The target was the head decoration protein: MSLKPKKVQFENEQPEFLRDAKNLEWTVGNITLDSSKLTEGQVIKGGTAVFKNTESDLFELVQTSTPESMTAPVLTGHAVKIEDVQVNEQVSALRKASVYEELLTGVTNNFKKATQGRITFDV

The starting binder was this nanobody (VHH), numbered sequentially along the chain: QLQLQESGPGLVKPSETLSLTCTVSGGSVSDPYYLWGWIRQPPGKGLEWIGHINYRGRTKYNPSLENRVTISVDTSKNQFSLKLSSVTAADTAVYYCARSQSAGDLGDHRGQGTLVTVSS

Structure prediction before any mutation:
């Protein structure tokens, strides 16, 4: 059981952490989180900083120790619950956006630098 | 403001069980977004991740310690705990509780730490 049923969403509603609907760029398709690095039942909020592990091609949560050279830093677009750590979850992600930093999770100075200005962090 | 405070005996005899409690304030151990974990630093060495527990009681442990470690959570007291069995002098360390989001993570918030000495 690798996918949740798609939930009904309002098409004109944007994630709460977005400052506006302009200058948005979603990743092409969903990103895949490495659920084995997480725990069963854990919820990953929308607006969580993640990066790609180039050895696994899976995305992991940014940690304080994650270097600024991290690959493919992006923000998750919606909340996901980790149902089974052996089944990697897929989630939408934002590559480019103007965001309210206070509503984000896991954003570090290294993450900000790694995005190279693609994401504008507002207070 | 989130605060984590370790408590427990600072001296444990060899072969006994080390037992520590972390009291969380300004946050909740029931928060599904976070993991509640234990880290230690033996004298003169780096930080070592021990393990963590989530709001549902699901745990992950450092493989080098997993046969001796139990972490539990008490949501009614907003606390989580560490038991490390069959201790030796090698388990002497400063022990920290921490909030994190991933296995092996040293945490985005840590307590002040408590020294536990294993000695006769």
């Amino acid at each position: 059981m690798s996918l949740k049923p798609k939930k009904v969403q309002f098409e004109n509603e944007q994630p709460e952490f977005l400052r506006d609907a302009k200058n948005l760029e979603w990743t092409v398709g969903n990103i895949t989180l490495d659920s084995s690095k997480l725990t069963e039942g854990q919820v990953i909020k929308g607006g969580t900083a993640v990066f790609k592990n180039t050895e696994s091609d899976l995305f992991e949560l940014v940690q304080t120790s994650t270097p600024e050279s991290m690959t493919a830093p992006v923000l998750t677009g919606h909340a996901v619950k980790i149902e089974d750590v052996q089944v990697n979850e897929q989630v939408s992600a934002l590559r480019k956006a103007s965001v309210y930093e206070e509503l984000l999770t896991g954003v570090t100075n290294n993450f900000k630098k790694a995005t190279q200005g693609r994401i504008t962090f507002d207070v | 403001q989130l605060q984590l405070q370790e408590s427990g005996p600072g001296l444990v005899k060899p072969s006994e069980t080390l037992s520590l409690t972390c009291t969380v304030s300004g946050g909740s151990v029931s928060d599904p977004y976070y993991l509640w974990g234990w880290i230690r630093q033996p004298p003169g060495k780096g930080l070592e991740w021990i393990g963590h527990i989530n709001y549902r009681g699901r745990t992950k442990y450092n493989p080098s310690l997993e046969n001796r470690v139990t972490i539990s959570v008490d949501t009614s007291k907003n606390q989580f705990s560490l038991k490390l069995s069959s201790v030796t002098a090698a388990d002497t360390a400063v022990y920290y509780c921490a909030r994190s989001q991933s296995a092996g993570d040293l945490g985005d918030h840590r307590g002040q730490g408590t020294l536990v000495t294993v000695s006769s």

All structures and effects of edits below were inferred from computational predictions, not measured.

The first candidate carried p.Tyr55Asn in the binder's CDR2. The starting design, which served as the baseline, could not be placed reliably on the target, so Tyr55 had no assignable contacts. Relative to that baseline, the edit seemed to disfavor predicted complex formation. The variant had no dependable pose either, leaving no structural explanation.

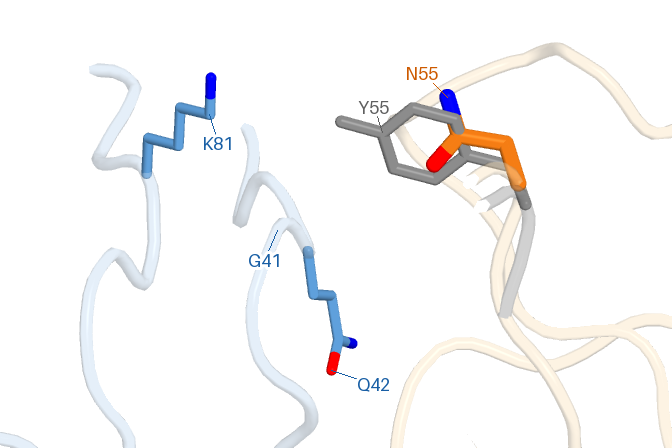
The p.Tyr55Asn site, with the old side chain in gray, the new one in orange, and target Gly41, Gln42 and Lys81 in blue. In every panel, a dashed line is a polar contact in that particular model; the text goes by what most predictions agree on, which may be fewer bonds.

The next candidate combined p.Val29Thr in CDR1, p.Arg56Leu in CDR2 and p.Gln101Ile in CDR3, again with no known contacts for the old residues. All told, it was predicted to bind far more strongly, and it became the baseline. In the now defined pose, Ile101 made a backbone hydrogen bond to target Gln42 and rested against target Leu61 and Gln63. Leu56 only grazed target Glu40 and Gly41, and Thr29 had no consistent partner. An aliphatic side chain near Leu61 plausibly helped, but no edit could be credited alone.

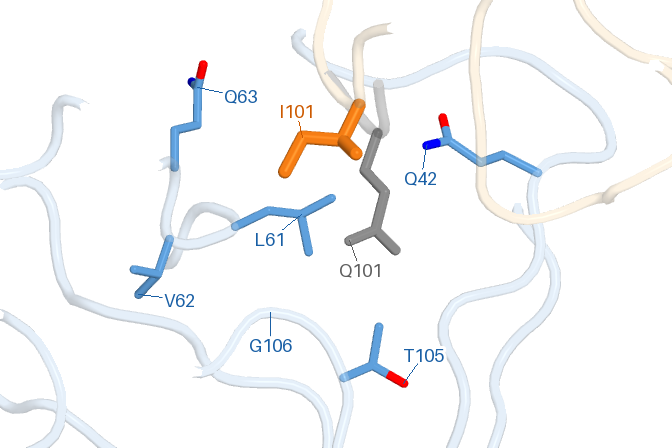
The p.Gln101Ile site with target Gln42, Leu61, Gln63 and Thr105.

In CDR1, p.Tyr33Trp replaced a tyrosine that made a backbone hydrogen bond to target Gln42 and lay against target Ile44, Thr48, Leu61 and Thr105. Going by the prediction, it probably left the binder holding on far less tightly. The complex lost its defined pose, perhaps because the larger indole did not fit among those residues.

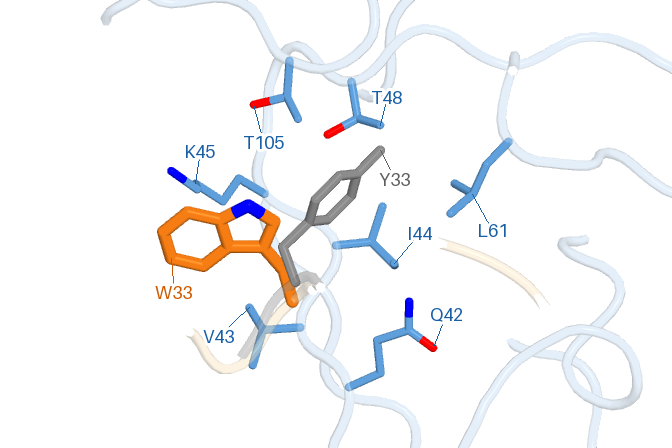
The p.Tyr33Trp variant laid onto the earlier pose, with target Gln42, Ile44, Thr48, Leu61 and Thr105.

Next door, p.Pro32His changed a proline that touched target Val43 and shared a backbone-to-backbone hydrogen bond with it. The prediction flagged a possible large affinity loss. No reliable placement remained. Proline restricts the backbone, so it may have held CDR1 in the shape needed for that pairing.

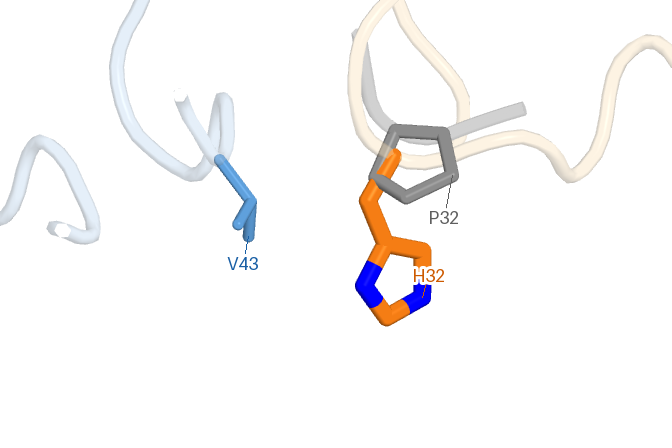
The p.Pro32His site with target Val43.

With p.Tyr55His, the edit fell on a tyrosine that now leaned on target Gly41 and hydrogen-bonded to its backbone. The change seemed to hurt modelled binding badly, and the pose again became uncertain. Glycine leaves the backbone exposed for a broad ring to cover, and the smaller, more polar imidazole was presumably a poor substitute.

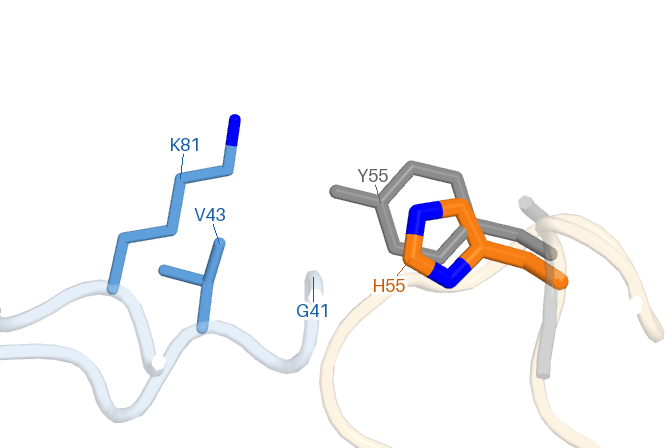
The p.Tyr55His site with target Gly41, Val43 and Lys81.

In CDR3, p.Ile101Phe exchanged the isoleucine lying against target Leu61 and Gln63 for an aromatic residue. Compared with the baseline, it appeared to disfavor the predicted complex. Phe101 kept the backbone bond to target Gln42 and the Leu61 contact, but traded Gln63 for Thr105. Binder Tyr33 meanwhile lost target Thr48 and Leu61 and picked up Lys45, suggesting that the new ring disturbed the neighboring packing.

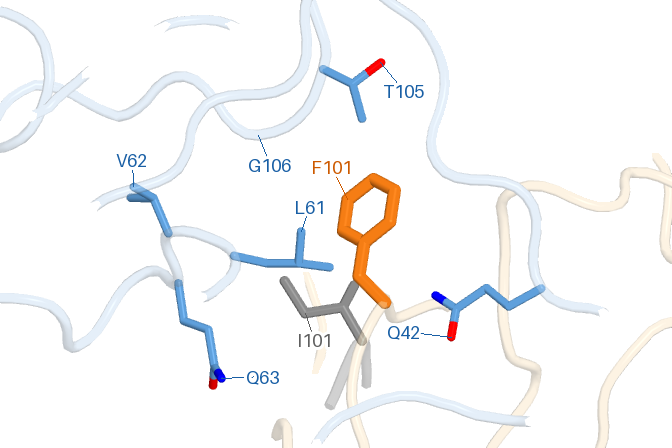
The p.Ile101Phe site with target Gln42, Leu61, Gln63 and Thr105.

Another candidate brought together p.Tyr33Leu, p.Leu35Ser and p.Asp105Ser. In the baseline, Tyr33 covered the patch around target Ile44 and Leu61, Leu35 touched target Gln42, and Asp105 in CDR3 touched target Gln63. Overall, the variant was expected to bind far more weakly. It had no trustworthy pose. Shrinking several contact residues at once may have removed too much support, though their separate effects were unknown.

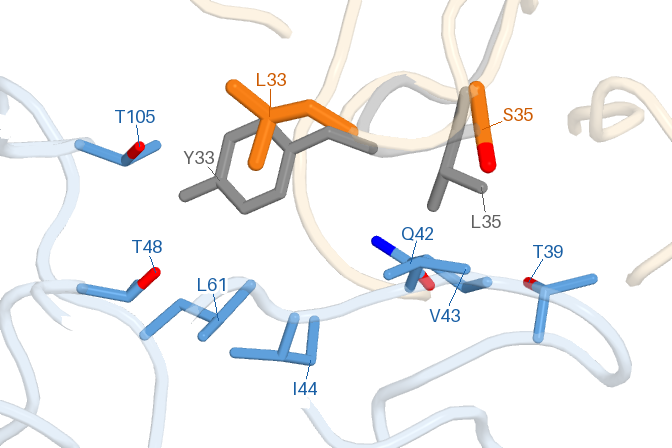
The p.Tyr33Leu and p.Leu35Ser edits laid onto the earlier pose, with target Thr39, Gln42, Ile44 and Leu61.

The edits p.Leu56Arg, p.Ala103Pro and p.Gly104Tyr also came as a set. Leu56 had brushed target Glu40 and Gly41, while in CDR3 Ala103 had paired its backbone with that of target Lys37 and Gly104 had no stable contact. The set probably loosened binding, according to the model. Arg56 touched target Gly41 and formed a salt bridge with Glu83, but sat near the positive Lys81. Pro103 met target Lys37 and Leu38 without the backbone bond, Tyr104 found no steady partner, and binder Lys60 lost its hydrogen bonds to the backbone of target Ser36 and Leu38. Proline has no amide hydrogen to donate, and the lost bonds may have outweighed the salt bridge, though no edit was isolated.

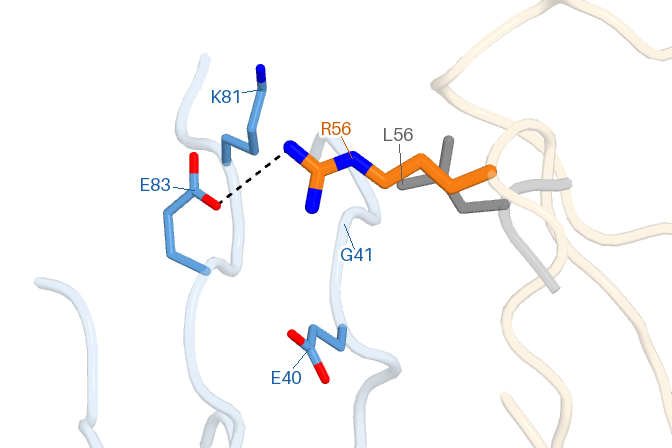
The p.Leu56Arg site with target Glu40, Gly41, Lys81 and Glu83.

In CDR2, p.Asn54Leu replaced an asparagine that sat against target Thr39 and hydrogen-bonded to the Glu40 backbone. It was flagged for a possible loss of computed affinity. Leu54, whose side chain cannot hydrogen-bond, contacted target Gly41 and Gln42 instead, and binder Tyr55 lost its hold on Gly41. Asn54 thus seemed to help position its neighbor.

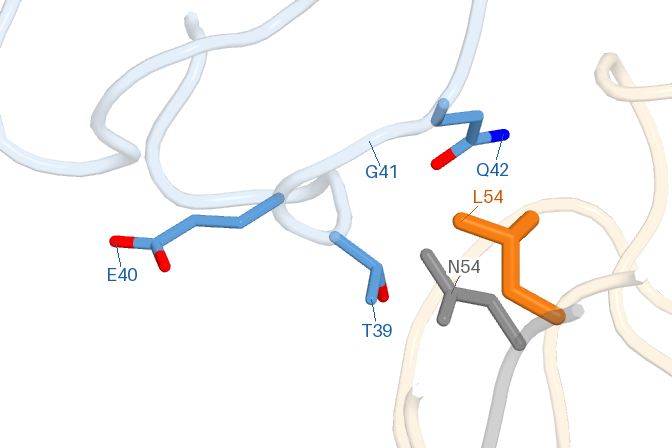
The p.Asn54Leu site with target Thr39, Glu40, Gly41 and Gln42.

The edit p.Ile101Leu moved the branch point of the side chain touching target Leu61 and Gln63. This change seemed to help predicted binding, and it was carried into the baseline. Leu101 retained the backbone bond to target Gln42 and settled against Thr105, while binder Ser102 gained a hydrogen bond to target Gln63. Binder Tyr33 shifted from target Ile44 and Thr48 to Val43 and Lys45, giving up its Gln42 bond. Leucine's shape may have let CDR3 seat better without adding bulk.

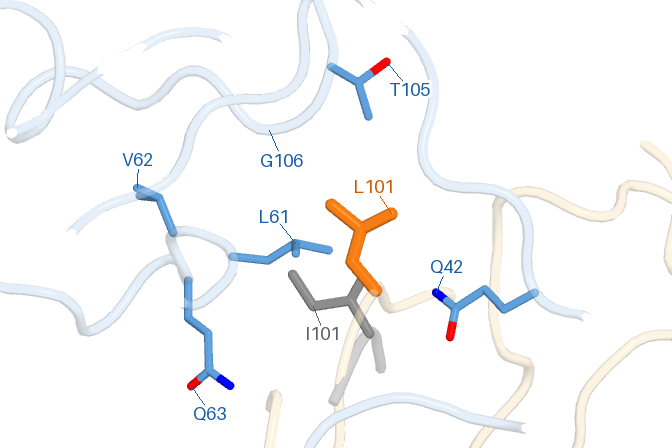
The p.Ile101Leu site with target Gln42, Leu61, Gln63 and Thr105.

Further along CDR3, p.Asp105Asn neutralized the aspartate resting on target Gln63. Against the new baseline, it seemed to strongly disfavor complex formation in the model. Asn105 kept that contact and added a hydrogen bond to Gln63. Binder Tyr33 regained target Gln42 and Ile44, while binder Leu101 lost target Thr105. These contacts did not explain so large a drop, although the negative charge may have mattered.

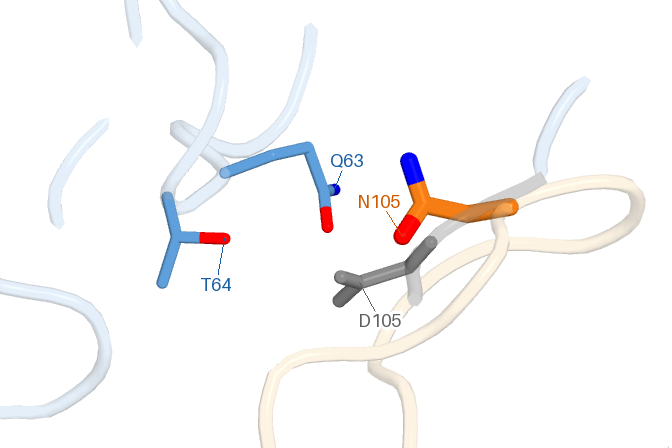
The p.Asp105Asn site with target Gln63 and Thr64.

The candidate with p.Tyr55Gln put a flexible amide in place of the ring lying on target Gly41. On balance, it was predicted to bind more weakly. Gln55 still hydrogen-bonded to the Gly41 backbone but no longer packed there, which suggested that tyrosine's ring contributed beyond its hydrogen bond.

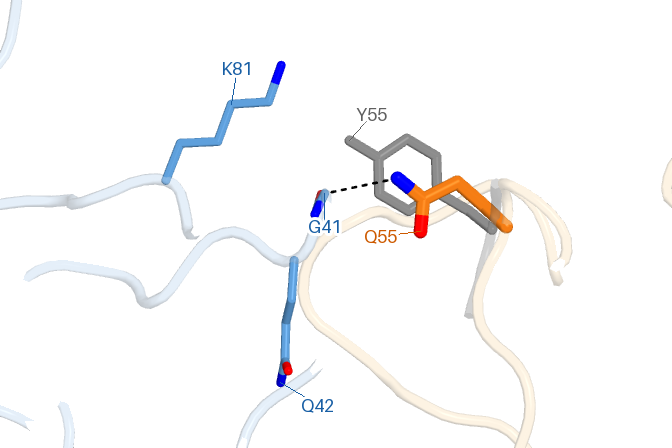
The p.Tyr55Gln site with target Gly41, Gln42 and Lys81.

A further candidate joined p.Asn54Gln, p.Tyr55Gln and p.Ser102Asn. On the target, Asn54 had engaged Thr39 and Glu40, Tyr55 had engaged Gly41, and Ser102 had bonded to Gln63. Together, the edits probably left the binder much less tightly bound, as modelled. Gln54 kept target Thr39 but moved its hydrogen bond to the Gly41 backbone, Gln55 had no lasting contact, and Asn102 bonded to the backbone of target Leu61 instead. Binder Leu56 and Leu101 lost target Gly41 and Thr105, respectively. The longer side chains at 54 and 102 may have shifted the polar contacts out of register, compounding the loss of the ring.

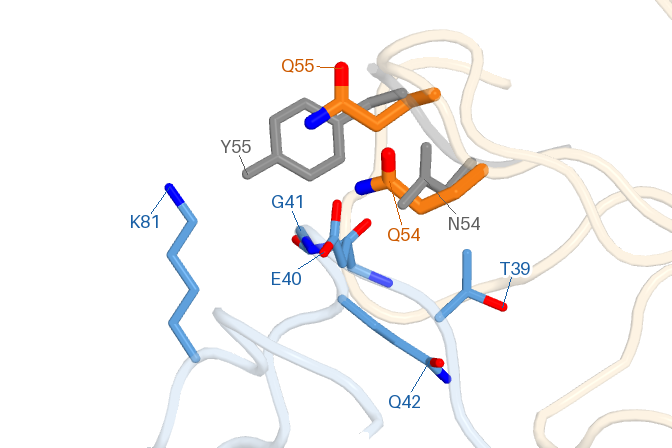
The p.Asn54Gln and p.Tyr55Gln sites with target Thr39, Glu40, Gly41 and Gln42.

With p.Leu101Trp, an indole replaced the leucine that touched target Thr105 and made a backbone bond to Gln42. The computed flag was a possible steep loss of affinity. Trp101 kept that bond, lay against target Leu61 and Gln63, and hydrogen-bonded to the Val62 backbone. Binder Tyr33 left target Val43 and returned to Gln42, Ile44 and Thr48. The added contacts did not account for the result; as with phenylalanine, aromatic bulk may have kept the loops from seating well.

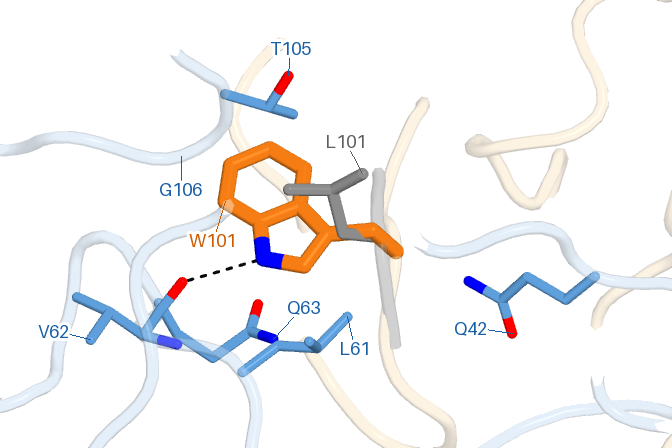
The p.Leu101Trp site with target Gln42, Leu61, Val62, Gln63 and Thr105.

Back in CDR1, p.Tyr33Thr replaced a tyrosine that by now rested on target Val43 and Lys45. The change appeared to help modelled binding and joined the baseline. Thr33 kept Lys45 and restored the backbone hydrogen bond to target Gln42, although binder Leu56 lost target Gly41. With Leu101 present, the ring was apparently dispensable, and a compact residue may have let the backbone approach more easily.

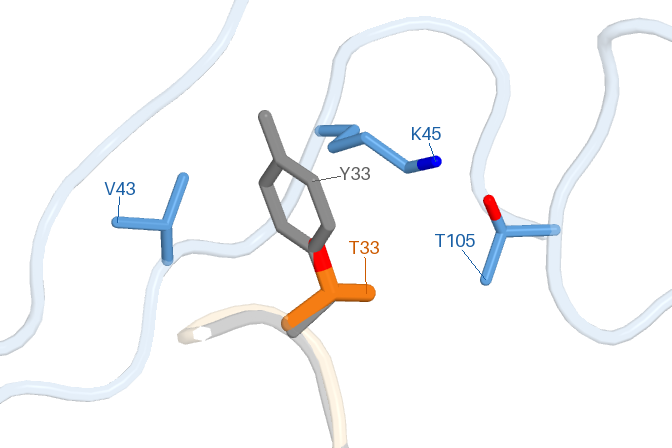
The p.Tyr33Thr site with target Val43, Lys45 and Thr105.

The edit p.Asn54Lys put a long, positive side chain where asparagine met target Thr39 and the Glu40 backbone. Relative to the baseline, it seemed to disfavor predicted complex formation sharply. Lys54 preserved those contacts, but binder Tyr55 lost its grip on target Gly41, and binder Lys60 lost its bond to the backbone of target Leu38. As with leucine here, much of the cost likely fell on neighboring residues.

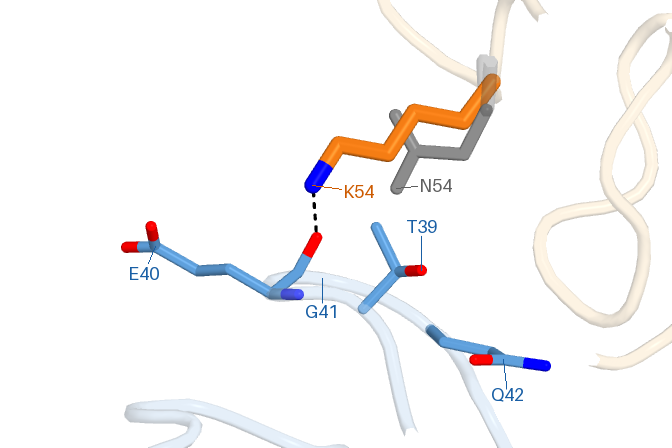
The p.Asn54Lys site with target Thr39, Glu40, Gly41 and Gln42.

The best design overall carried p.Val29Thr, p.Tyr33Thr, p.Arg56Leu and p.Gln101Leu. It had a confidently modelled interface and was predicted to bind far better than the start.

Its sequence was: QLQLQESGPGLVKPSETLSLTCTVSGGSTSDPTYLWGWIRQPPGKGLEWIGHINYLGRTKYNPSLENRVTISVDTSKNQFSLKLSSVTAADTAVYYCARSLSAGDLGDHRGQGTLVTVSS

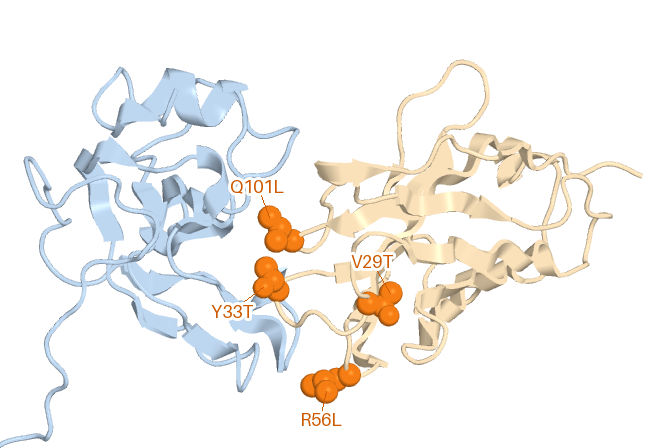
The whole final complex, with the target in pale blue, the binder in pale orange and the side chains that differ from the start as orange spheres.

Taken together, the predictions favored a binder that hydrogen-bonded along the target's backbone between Ser36 and Val43 while also reaching Gln63 and Thr105. In the binder's CDR1, that meant proline at 32 against target Val43 and compact threonine at 33, with Leu35 on target Gln42. In CDR2, they favored a short amide at 54 and tyrosine's ring at 55 over target Gly41. Support came from His52 bonding to target Thr39, Arg58 pairing with target Glu40, and Lys60 bonding to the target backbone, though none of these was varied. In CDR3, they favored a medium aliphatic residue at 101, leucine above isoleucine, and aspartate at 105. Small Ser102 and Ala103 supplied hydrogen bonds but were only changed alongside other edits.

The predictions disfavored histidine at binder position 32, tryptophan at 33, longer or hydrophobic residues at 54, smaller polar replacements at 55, aromatics at 101 and neutralizing 105. An added contact was a poor guide by itself, since several candidates gained one while loosening their neighbors' hold on the target.